The target is the acyl carrier protein from Corynebacterium, and the binder is a nanobody; both chains are numbered sequentially.

Target sequence: MLLLMTSIDSPDSGIERRTADLKTLAGILQDTTGVDASEITPDTNLVEDLHISSLSLIETTVRAEEALGVQLEDEHVLSFNTVGDFLDYVDGLRVLSAREKTGAQ

Starting binder sequence: QVQLQESGGGLVQPGGSLRLSCIASGRTSSIFIIGWFRQVPGKERTFVSGISWRNSITYYVNSVKGRFTISRDRAKNTVYLQMNSLKPEDTAVYYCAAFHYGEIEGYWGQGTQVTVSS

This is the structural model for those sequences.
């Protein structure tokens, strides 16, 4: 059913990792908000759709750090509008940390 | 194809400030993130700071939080690193790098030397 999906260079773990991260985050959000994980997409609004409190969002952050293996800053997470914003933040952390030791020299 | 040009390095006393610039040209519309990295001779290159191209989320290594600020000027396709309260351990060659979404390899500048000496 997917009509066309443009892979940039090759199937890479970044795209697969985002899909897995979404599943993980959606499960955590189901636990902290009660919304069915299957209803949660990157376009889902944290406040307007999930009605998540700041406390529940911080709880989500703590659980996501452990489940996703990243260190998240509360101040950024509290400013996000959508689930996709959260995923973009995680993707950025992974990209930047992966490049520390693979210098382009 | 993205070309990056760093500038703004130099010699400064501890506690001083420098502002690094990274000008991006070429196919900049597909950039996911731009980051600053630094390398001391004989050591591995390490992450310093980064900024998401689309939503301006910022990233910092703990040792520079509160001292360094990354920002961008969308009209000039330029990313800045304002470095305040500089310490001798900040001495390094600073590289700007741009990464496209899902790509392992990035586009790197040639580097600019920052020297903090008492």
């Amino acid at each position: 059913m997917l009509l066309l999906m443009t892979s940039i260079d090759s199937p890479d773990s970044g795209i697969e990792r985002r899909t897995a991260d979404l599943k993980t985050l959606a499960g955590i959000l189901q636990d902290t908000t009660g919304v069915d994980a299957s209803e949660i997409t990157p376009d889902t609004n944290l406040v307007e759709d999930l009605h998540i409190s700041s406390l529940s969002l911080i709880e989500t952050t703590v659980r996501a750090e452990e489940a996703l293996g990243v260190q998240l800053e509360d101040e950024h997470v509290l400013s996000f509008n959508t689930v996709g914003d959260f995923l973009d933040y995680v993707d950025g952390l992974r990209v930047l940390s992966a490049r520390e030791k693979t210098g382009a020299q | 194809q993205v070309q990056l040009q760093e500038s703004g390095g130099g010699l400064v006393q501890p506690g001083g400030s420098l502002r690094l610039s990274c000008i991006a040209s070429g196919r900049t519309s597909s950039i996911f993130i731009i980051g600053w990295f630094r390398q001391v001779p004989g050591k591995e290159r390490t992450f310093v700071s980064g900024i998401s191209w689309r939503n301006s989320i910022t990233y910092y290594v703990n040792s520079v939080k509160g001292r360094f600020t990354i920002s961008r000027d969308r009209a000039k396709n330029t990313v800045y690193l304002q470095m305040n309260s500089l310490k001798p351990e900040d001495t390094a060659v600073y590289y700007c790098a741009a990464f496209h979404y899902g790509e392992i390899e990035g586009y790197w500048g040639q580097g600019t030397q920052v020297t903090v000496s008492s």

Every structure described here, and every gain, loss or tie in binding, is a computed estimate and not a laboratory measurement.

### Candidate 1: Tyr59 and Glu103

This candidate puts serine in place of Tyr59, in CDR2, and asparagine in place of Glu103, in CDR3. In the starting design, which is the current lead, Tyr59 lies against the target's Tyr89, Gly92, Leu93 and Leu96, and its side chain hydrogen-bonds to the backbone of Tyr89. Glu103 contributes a hydrogen bond from its own backbone to the target's Arg99.

Predicted affinity after the two substitutions stands far below that of the current lead, which is kept. The model finds no reliable placement for the candidate, so its new contacts cannot be read. A likely reason is that serine is too small to replace the broad contact of tyrosine, though the pair does not show how much Asn103 contributes.

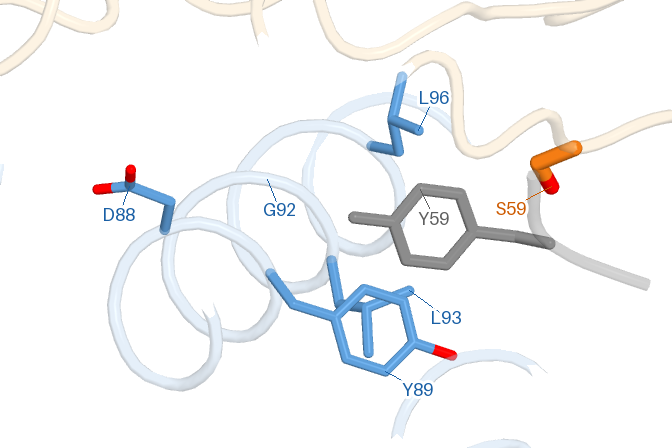
Serine (orange) in place of the binder's Tyr59 (gray), beside the target's Tyr89, Gly92, Leu93 and Leu96 (blue). Throughout, dashed lines are the polar contacts of just the one model drawn; the text goes by what most predictions agree on, which may be fewer bonds.

### Candidate 2: Ile33 and Tyr59

Here proline takes the place of Ile33, in CDR1, and glycine the place of Tyr59. Ile33 packs against the target's Gly92 and Leu96, while Tyr59 has the contacts already described, close to the same leucine.

By the model's estimate, the double substitution severely compromises binding, and the current lead stays as it was. Once more the binder cannot be placed with any certainty. Glycine has no side chain with which to cover the target's leucines, which probably contributes. Proline also restricts the backbone of its loop, and the two effects cannot be separated here.

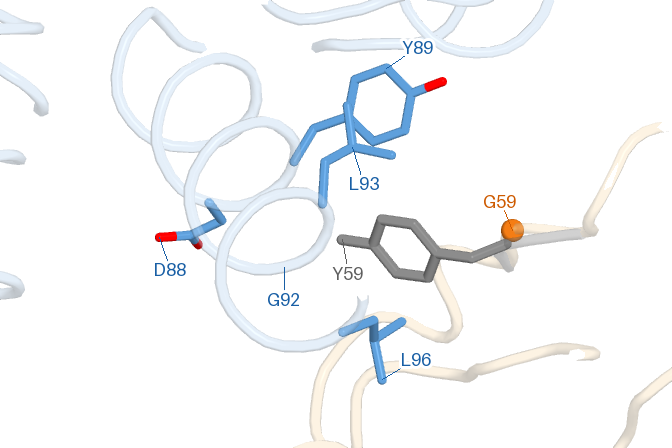
Glycine in place of the binder's Tyr59, laid onto the earlier design's pose, near the target's Tyr89, Gly92, Leu93 and Leu96.

### Candidate 3: Ser52 and Arg54

Both substitutions fall in CDR2: tryptophan in place of Ser52 and lysine in place of Arg54. Neither original residue has a steady contact with the target.

Grafting the pair onto the current lead is predicted to improve its grip on the target, and both substitutions are carried forward. Trp52 now packs on the target's Tyr89, Gly92 and Leu93, and its side chain hydrogen-bonds to the backbone of Asp88. Lys54 only grazes Asp88. The large aromatic surface of tryptophan is the likelier source of the gain, but the lysine was not tested alone. Nearby, Phe32 exchanges contact with the target's Val95 for Asp88, and Phe47 gives up a backbone hydrogen bond to Glu100.

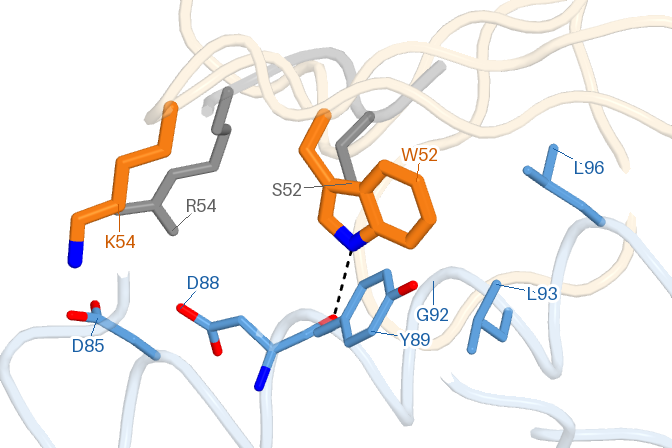
Tryptophan in place of the binder's Ser52 and lysine in place of Arg54, near the target's Asp88, Tyr89, Gly92 and Leu93.

### Candidate 4: Phe99 and Tyr101

In CDR3, tyrosine replaces Phe99 and isoleucine replaces Tyr101. Phe99 packs on the target's Val95 and Arg99. Tyr101 packs on Asp91 of the target and forms a hydrogen bond with it.

The candidate is likely a poorer binder than the current lead, by prediction, so neither substitution is kept. Tyr99 still reaches Val95 but leaves Arg99, and Ile101 packs on the target's Arg18 instead of Asp91. Isoleucine's side chain cannot form hydrogen bonds, so losing that link to Asp91 may explain part of the decline. A new backbone hydrogen bond between the binder's Gly102 and the target's Ile15 does not make up for it.

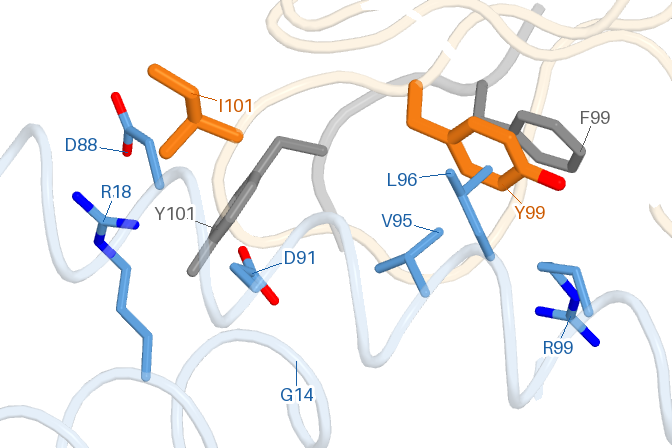
Tyrosine in place of the binder's Phe99 and isoleucine in place of Tyr101, near the target's Arg18, Asp91, Val95 and Arg99.

### Candidate 5: Trp52 and Gly102

Aspartate now stands in place of Trp52, and arginine in place of Gly102 in CDR3. Trp52 brings its packing on Tyr89, Gly92 and Leu93 of the target and its hydrogen bond to the backbone of Asp88. Gly102 has no steady side-chain contact to lose.

Of the two, the current lead is predicted to be much the better binder, and it remains in place. No dependable pose emerges for the candidate. Aspartate is small and negatively charged, a poor substitute for tryptophan beside the target's own Asp88, which is a plausible cause. What Arg102 adds or costs remains open.

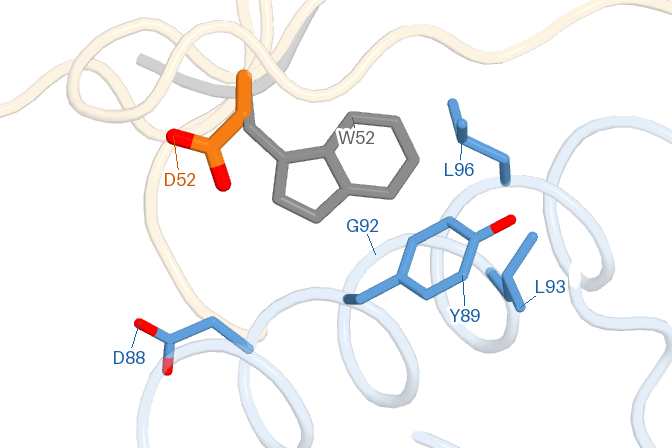
Aspartate in place of the binder's Trp52, near the target's Asp88, Tyr89, Gly92 and Leu93.

### Candidate 6: Phe32 and Phe99

Two phenylalanines change together: isoleucine in place of Phe32, in CDR1, and leucine in place of Phe99. Phe32 packs on the target's Asp88, Asp91 and Gly92, and Phe99 on Val95 and Arg99.

Predicted affinity after this exchange stands below that of the current lead, which is retained. The binder shifts on the target's surface. Ile32 touches Asp91 and Val95, while Leu99 keeps both of its predecessor's contacts. The shift also brings the binder's Lys54 close to the target's Arg18, where like charges should repel, a possible part of the cost. Phe47 loses its packing on Glu100, and Tyr59 its packing on Leu93.

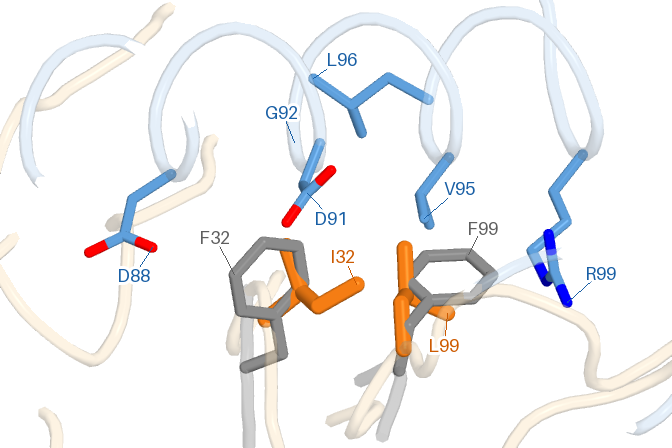
Isoleucine in place of the binder's Phe32 and leucine in place of Phe99, near the target's Asp88, Asp91, Val95 and Arg99.

### Candidate 7: Ile57 and Gly102

Valine replaces Ile57, in CDR2, and arginine replaces Gly102. Ile57 packs on the target's His76, Phe80 and Tyr89; Gly102 again makes no steady contact.

The model's estimate is that this pair compromises binding, and the current lead is unchanged. Val57 keeps His76 and Tyr89 but no longer packs on Phe80, consistent with its shorter side chain. Arg102 does gain packing on the target's Ile15, so an added contact does not by itself secure a better prediction. The pair leaves open which residue does more harm.

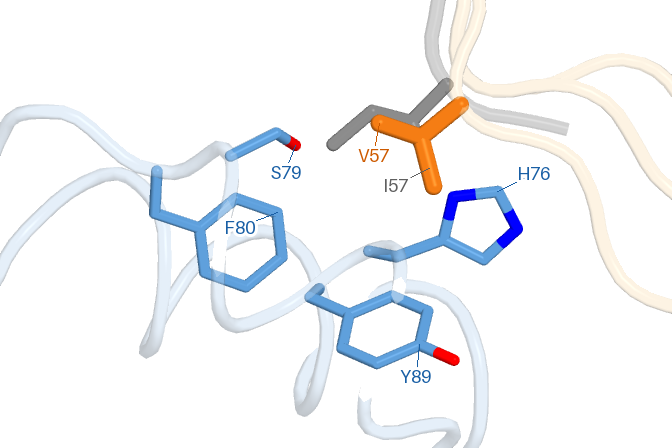
Valine in place of the binder's Ile57, near the target's His76, Phe80 and Tyr89.

### Candidate 8: Ile33 and Phe99

Valine is introduced in place of Ile33, and tyrosine in place of Phe99. Ile33 packs on the target's Gly92 and Leu96; Phe99 packs on Val95 and Arg99.

Grafted onto the current lead, the two substitutions are predicted to strengthen its hold on the target, and both are carried forward. Val33 makes only light contact with Gly92, Val95 and Leu96. Tyr99 packs on Val95 and Leu96, and Ile104 newly reaches the target's Ser13. Yet Tyr101 loses its contacts with Asp91, including the hydrogen bond. The contact changes point both ways and do not clearly account for the gain.

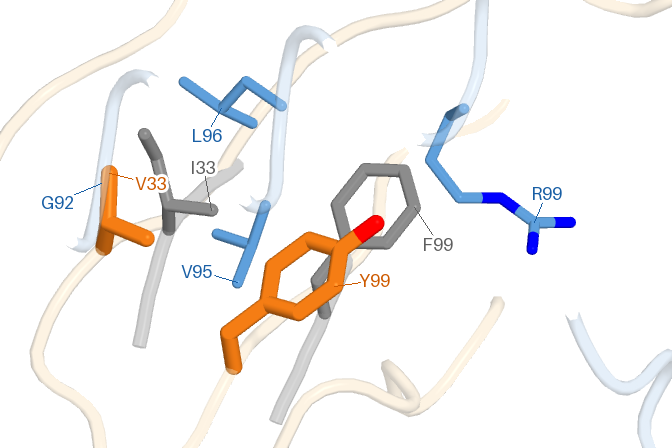
Tyrosine in place of the binder's Phe99 and valine in place of Ile33, near the target's Gly92, Val95, Leu96 and Arg99.

### Candidate 9: Trp52 and Glu105

Leucine takes the place of Trp52, and aspartate the place of Glu105 in CDR3. Trp52 holds the packing and hydrogen bond described earlier, whereas Glu105 merely brushes the target's Arg99.

The candidate is likely on par with the current lead, by prediction, so the lead is left as it is. Leu52 packs on Asp88 alone, and Asp105 brushes Arg99 just as glutamate did. The pose moves, and Tyr59 picks up packing on Gly92 and Leu96 plus a side-chain hydrogen bond to the backbone of Tyr89. These gains may offset what tryptophan gave up.

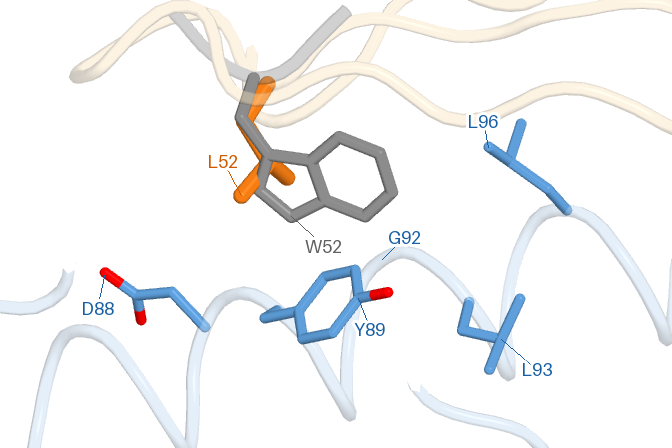
Leucine in place of the binder's Trp52, near the target's Asp88, Tyr89, Gly92 and Leu93.

### Candidate 10: Val33 and Tyr99

Leucine replaces Val33, and asparagine replaces Tyr99. In the current lead, Val33 lightly touches the target's Gly92, Val95 and Leu96, and Tyr99 packs on Val95 and Leu96.

Of the two, the current lead is the predicted better binder, and it is kept. Leu33 packs more fully on the same three residues. Asn99 stays on Val95 and hydrogen-bonds to Arg99, but leaves Leu96. Asparagine is smaller and more polar than tyrosine, so it probably suits this greasy patch less well, though Leu33 could share the blame.

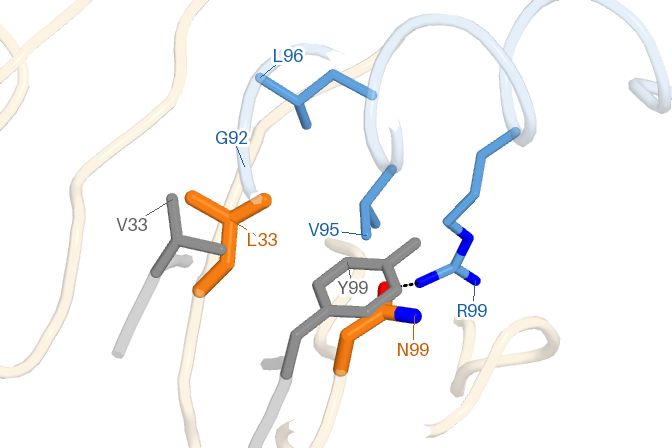
Leucine in place of the binder's Val33 and asparagine in place of Tyr99, near the target's Gly92, Val95, Leu96 and Arg99.

### Candidate 11: Ile57 and Tyr99

This pair sets aspartate in place of Ile57 and valine in place of Tyr99. Ile57 packs on the target's His76, Phe80 and Tyr89, and Tyr99 on Val95 and Leu96.

Predicted affinity after the change stands far below that of the current lead, which is untouched. The model cannot settle where the candidate sits. Placing a charge where isoleucine meets two aromatic residues is a likely cause, but Val99 also gives up aromatic surface, and the pair was tested only together.

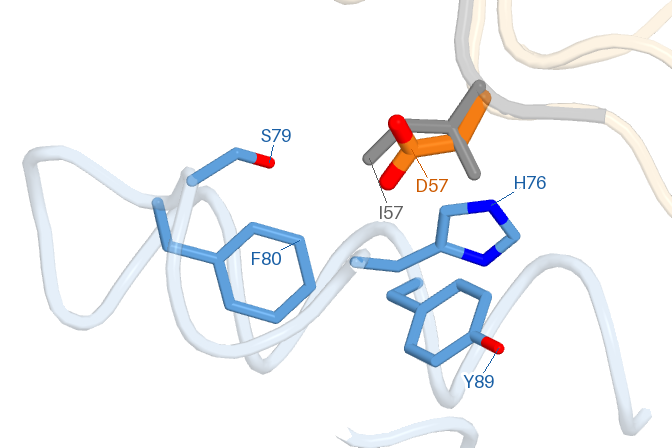
Aspartate in place of the binder's Ile57, laid onto the earlier design's pose, near the target's His76, Phe80 and Tyr89.

### Candidate 12: Phe32 and Glu103

Leucine stands in place of Phe32, and methionine in place of Glu103. Phe32 packs on the target's Asp91 and Gly92, while Glu103 grazes Val95.

By the model's estimate, the pair boosts binding, and both substitutions join the current lead. Leu32 packs on Asp88 as well as Asp91 and Gly92, but Met103 has no steady contact. Elsewhere the binder's Lys65 loses its salt bridge with Glu73, and Tyr99 its packing on Leu96. One added contact against these losses does not fully explain the improvement.

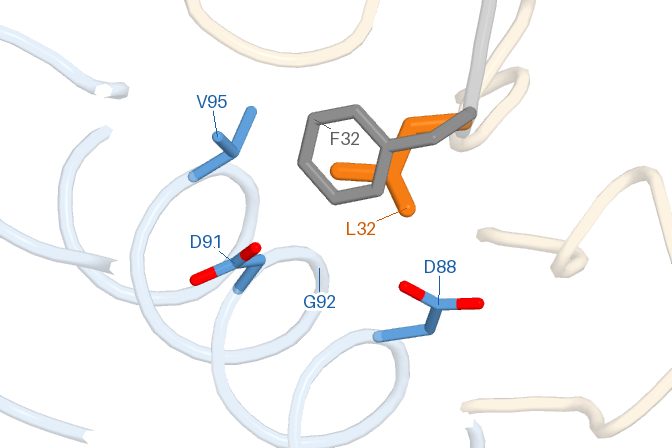
Leucine in place of the binder's Phe32, near the target's Asp88, Asp91 and Gly92.

### Candidate 13: Trp52 and Tyr59

Within CDR2, valine replaces Trp52 and arginine replaces Tyr59. Trp52 now packs on the target's Leu96 as well as Tyr89, Gly92 and Leu93, and keeps its hydrogen bond to the backbone of Asp88. Tyr59 packs on Leu93 and Leu96 and hydrogen-bonds to Glu100.

Grafting this pair onto the current lead is predicted to loosen its grip drastically, and neither substitution is adopted. No trustworthy arrangement of the complex results. Valine offers far less surface than tryptophan, and arginine brings a charge to the leucines; either could be responsible.

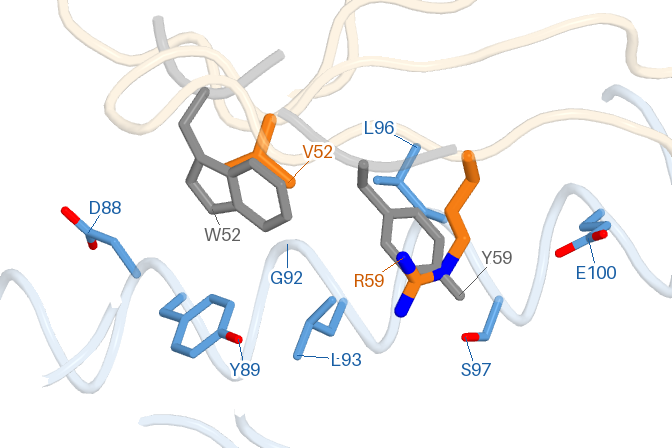
Valine in place of the binder's Trp52 and arginine in place of Tyr59, near the target's Asp88, Leu93, Leu96 and Glu100.

### Candidate 14: Trp52 and Gly102

Histidine is placed at Trp52 and asparagine at Gly102. The tryptophan contacts are those of the previous comparison; Gly102 lightly touches the target's Gly14 and Ile15.

The candidate is likely a far poorer binder than the current lead, according to the prediction, and the lead stands. Its position on the target is left unresolved. Histidine is aromatic but smaller and more polar than tryptophan, so it probably covers this surface less well. The contribution of Asn102 is unknown.

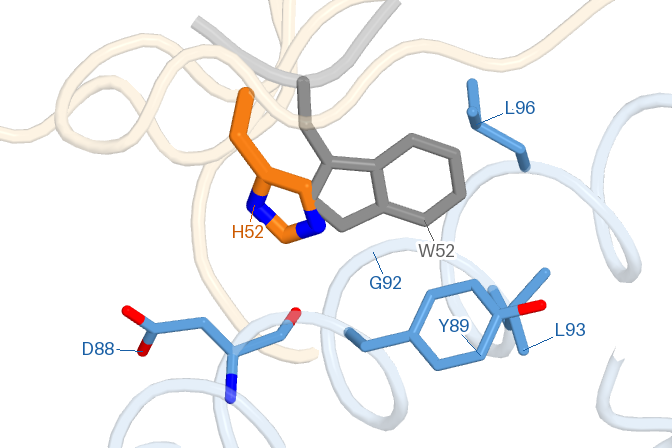
Histidine in place of the binder's Trp52, near the target's Asp88, Tyr89, Gly92, Leu93 and Leu96.

### Candidate 15: Tyr59 and Gly102

Leucine replaces Tyr59, and tyrosine replaces Gly102. Tyr59 packs on the target's Leu93 and Leu96 and hydrogen-bonds to Glu100; Gly102 only skims Gly14 and Ile15.

Of the two, the candidate is the predicted better binder, and both substitutions are carried forward. Leu59 touches the two leucines lightly and has no hydrogen bond to Glu100. Tyr102, by contrast, packs on Ile15 and Arg18. The aromatic surface gained at position 102 plausibly outweighs the loss at 59, although neither change was tried separately.

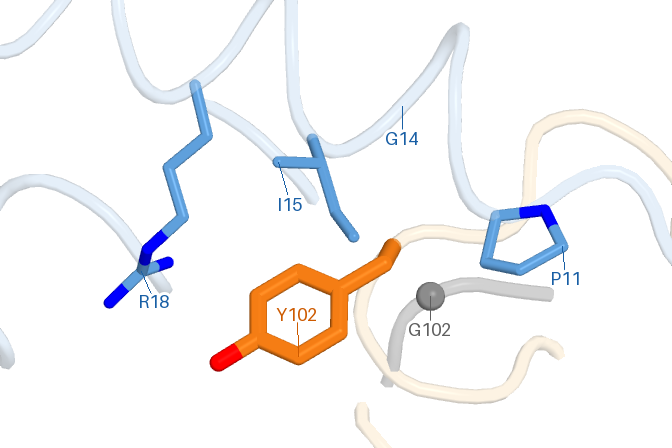
Tyrosine in place of the binder's Gly102, near the target's Gly14, Ile15 and Arg18.

### Candidate 16: Val33 and Tyr102

Phenylalanine takes the place of Val33, and lysine the place of Tyr102. Val33 packs on the target's Leu96, and Tyr102 on Ile15 and Arg18.

Predicted affinity after these substitutions stands far below that of the current lead, which is kept. The pose shifts. Phe33 still packs on Leu96, and Lys102 holds Ile15 but not Arg18, as might be expected when two positive charges meet. Trp52 gains packing on Asp88 and Ile104 on Ile8, without rescuing the prediction.

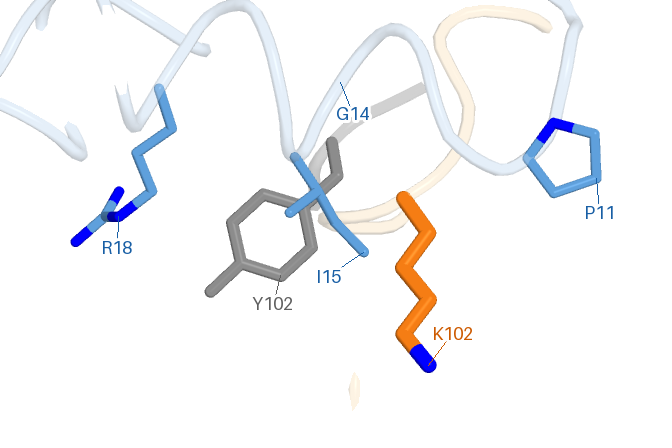
Lysine in place of the binder's Tyr102, near the target's Gly14, Ile15 and Arg18.

### The final design

The overall best is the lead established by candidate 15, predicted to bind far better than the starting design.

Final binder sequence: QVQLQESGGGLVQPGGSLRLSCIASGRTSSILVIGWFRQVPGKERTFVSGIWWKNSITLYVNSVKGRFTISRDRAKNTVYLQMNSLKPEDTAVYYCAAYHYYMIEGYWGQGTQVTVSS

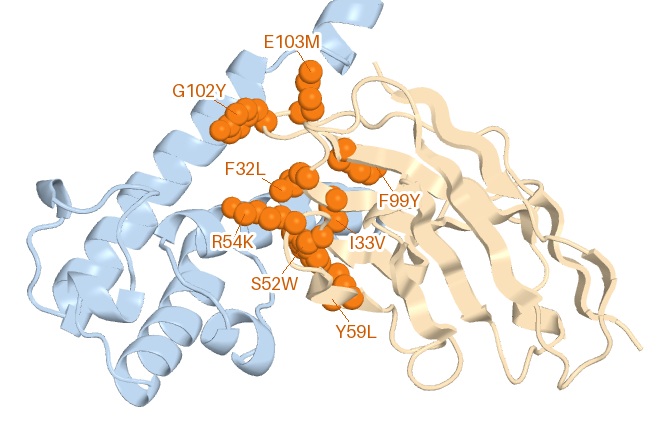
The whole final complex, with the target in pale blue, the binder in pale orange, and the side chains that differ from the start as orange spheres.

### What this target wants from a binder

The predictions favor a binder that covers the target's greasy strip, from Tyr89 through Gly92 and Leu93 to Leu96, and also reaches the region from Asp9 to Arg18.

CDR2 carries much of the first task. Position 52 favors a large hydrophobic side chain: tryptophan serves best, leucine came out level in its pair, and the pairs with aspartate, valine or histidine all fell far behind. Position 57 favors isoleucine against His76, Phe80 and Tyr89; the pair with valine lost ground, and the one with aspartate lost much more. Position 59 accepts tyrosine or leucine, while serine, glycine and arginine each appeared in failing pairs.

In CDR1, valine at 33 and leucine at 32 belong to the best design. Bulkier leucine or phenylalanine at 33, and proline there, appeared only in pairs that lost. In CDR3, tyrosine at 99 suits Val95, though it figured in one losing pair as well as a winning one. Tyrosine at 102 packs on Ile15 and Arg18, where arginine and lysine fared poorly in their pairs. Met103 rests on Asp9 and Pro11 in the final model, and Ile104 on Ser13 and Arg17.

The things to avoid are small or charged residues at 52 and 59, a charge at 57, and positive charge at 102 near Arg18. Since every substitution was tested in a pair, these remain predicted preferences, not isolated effects.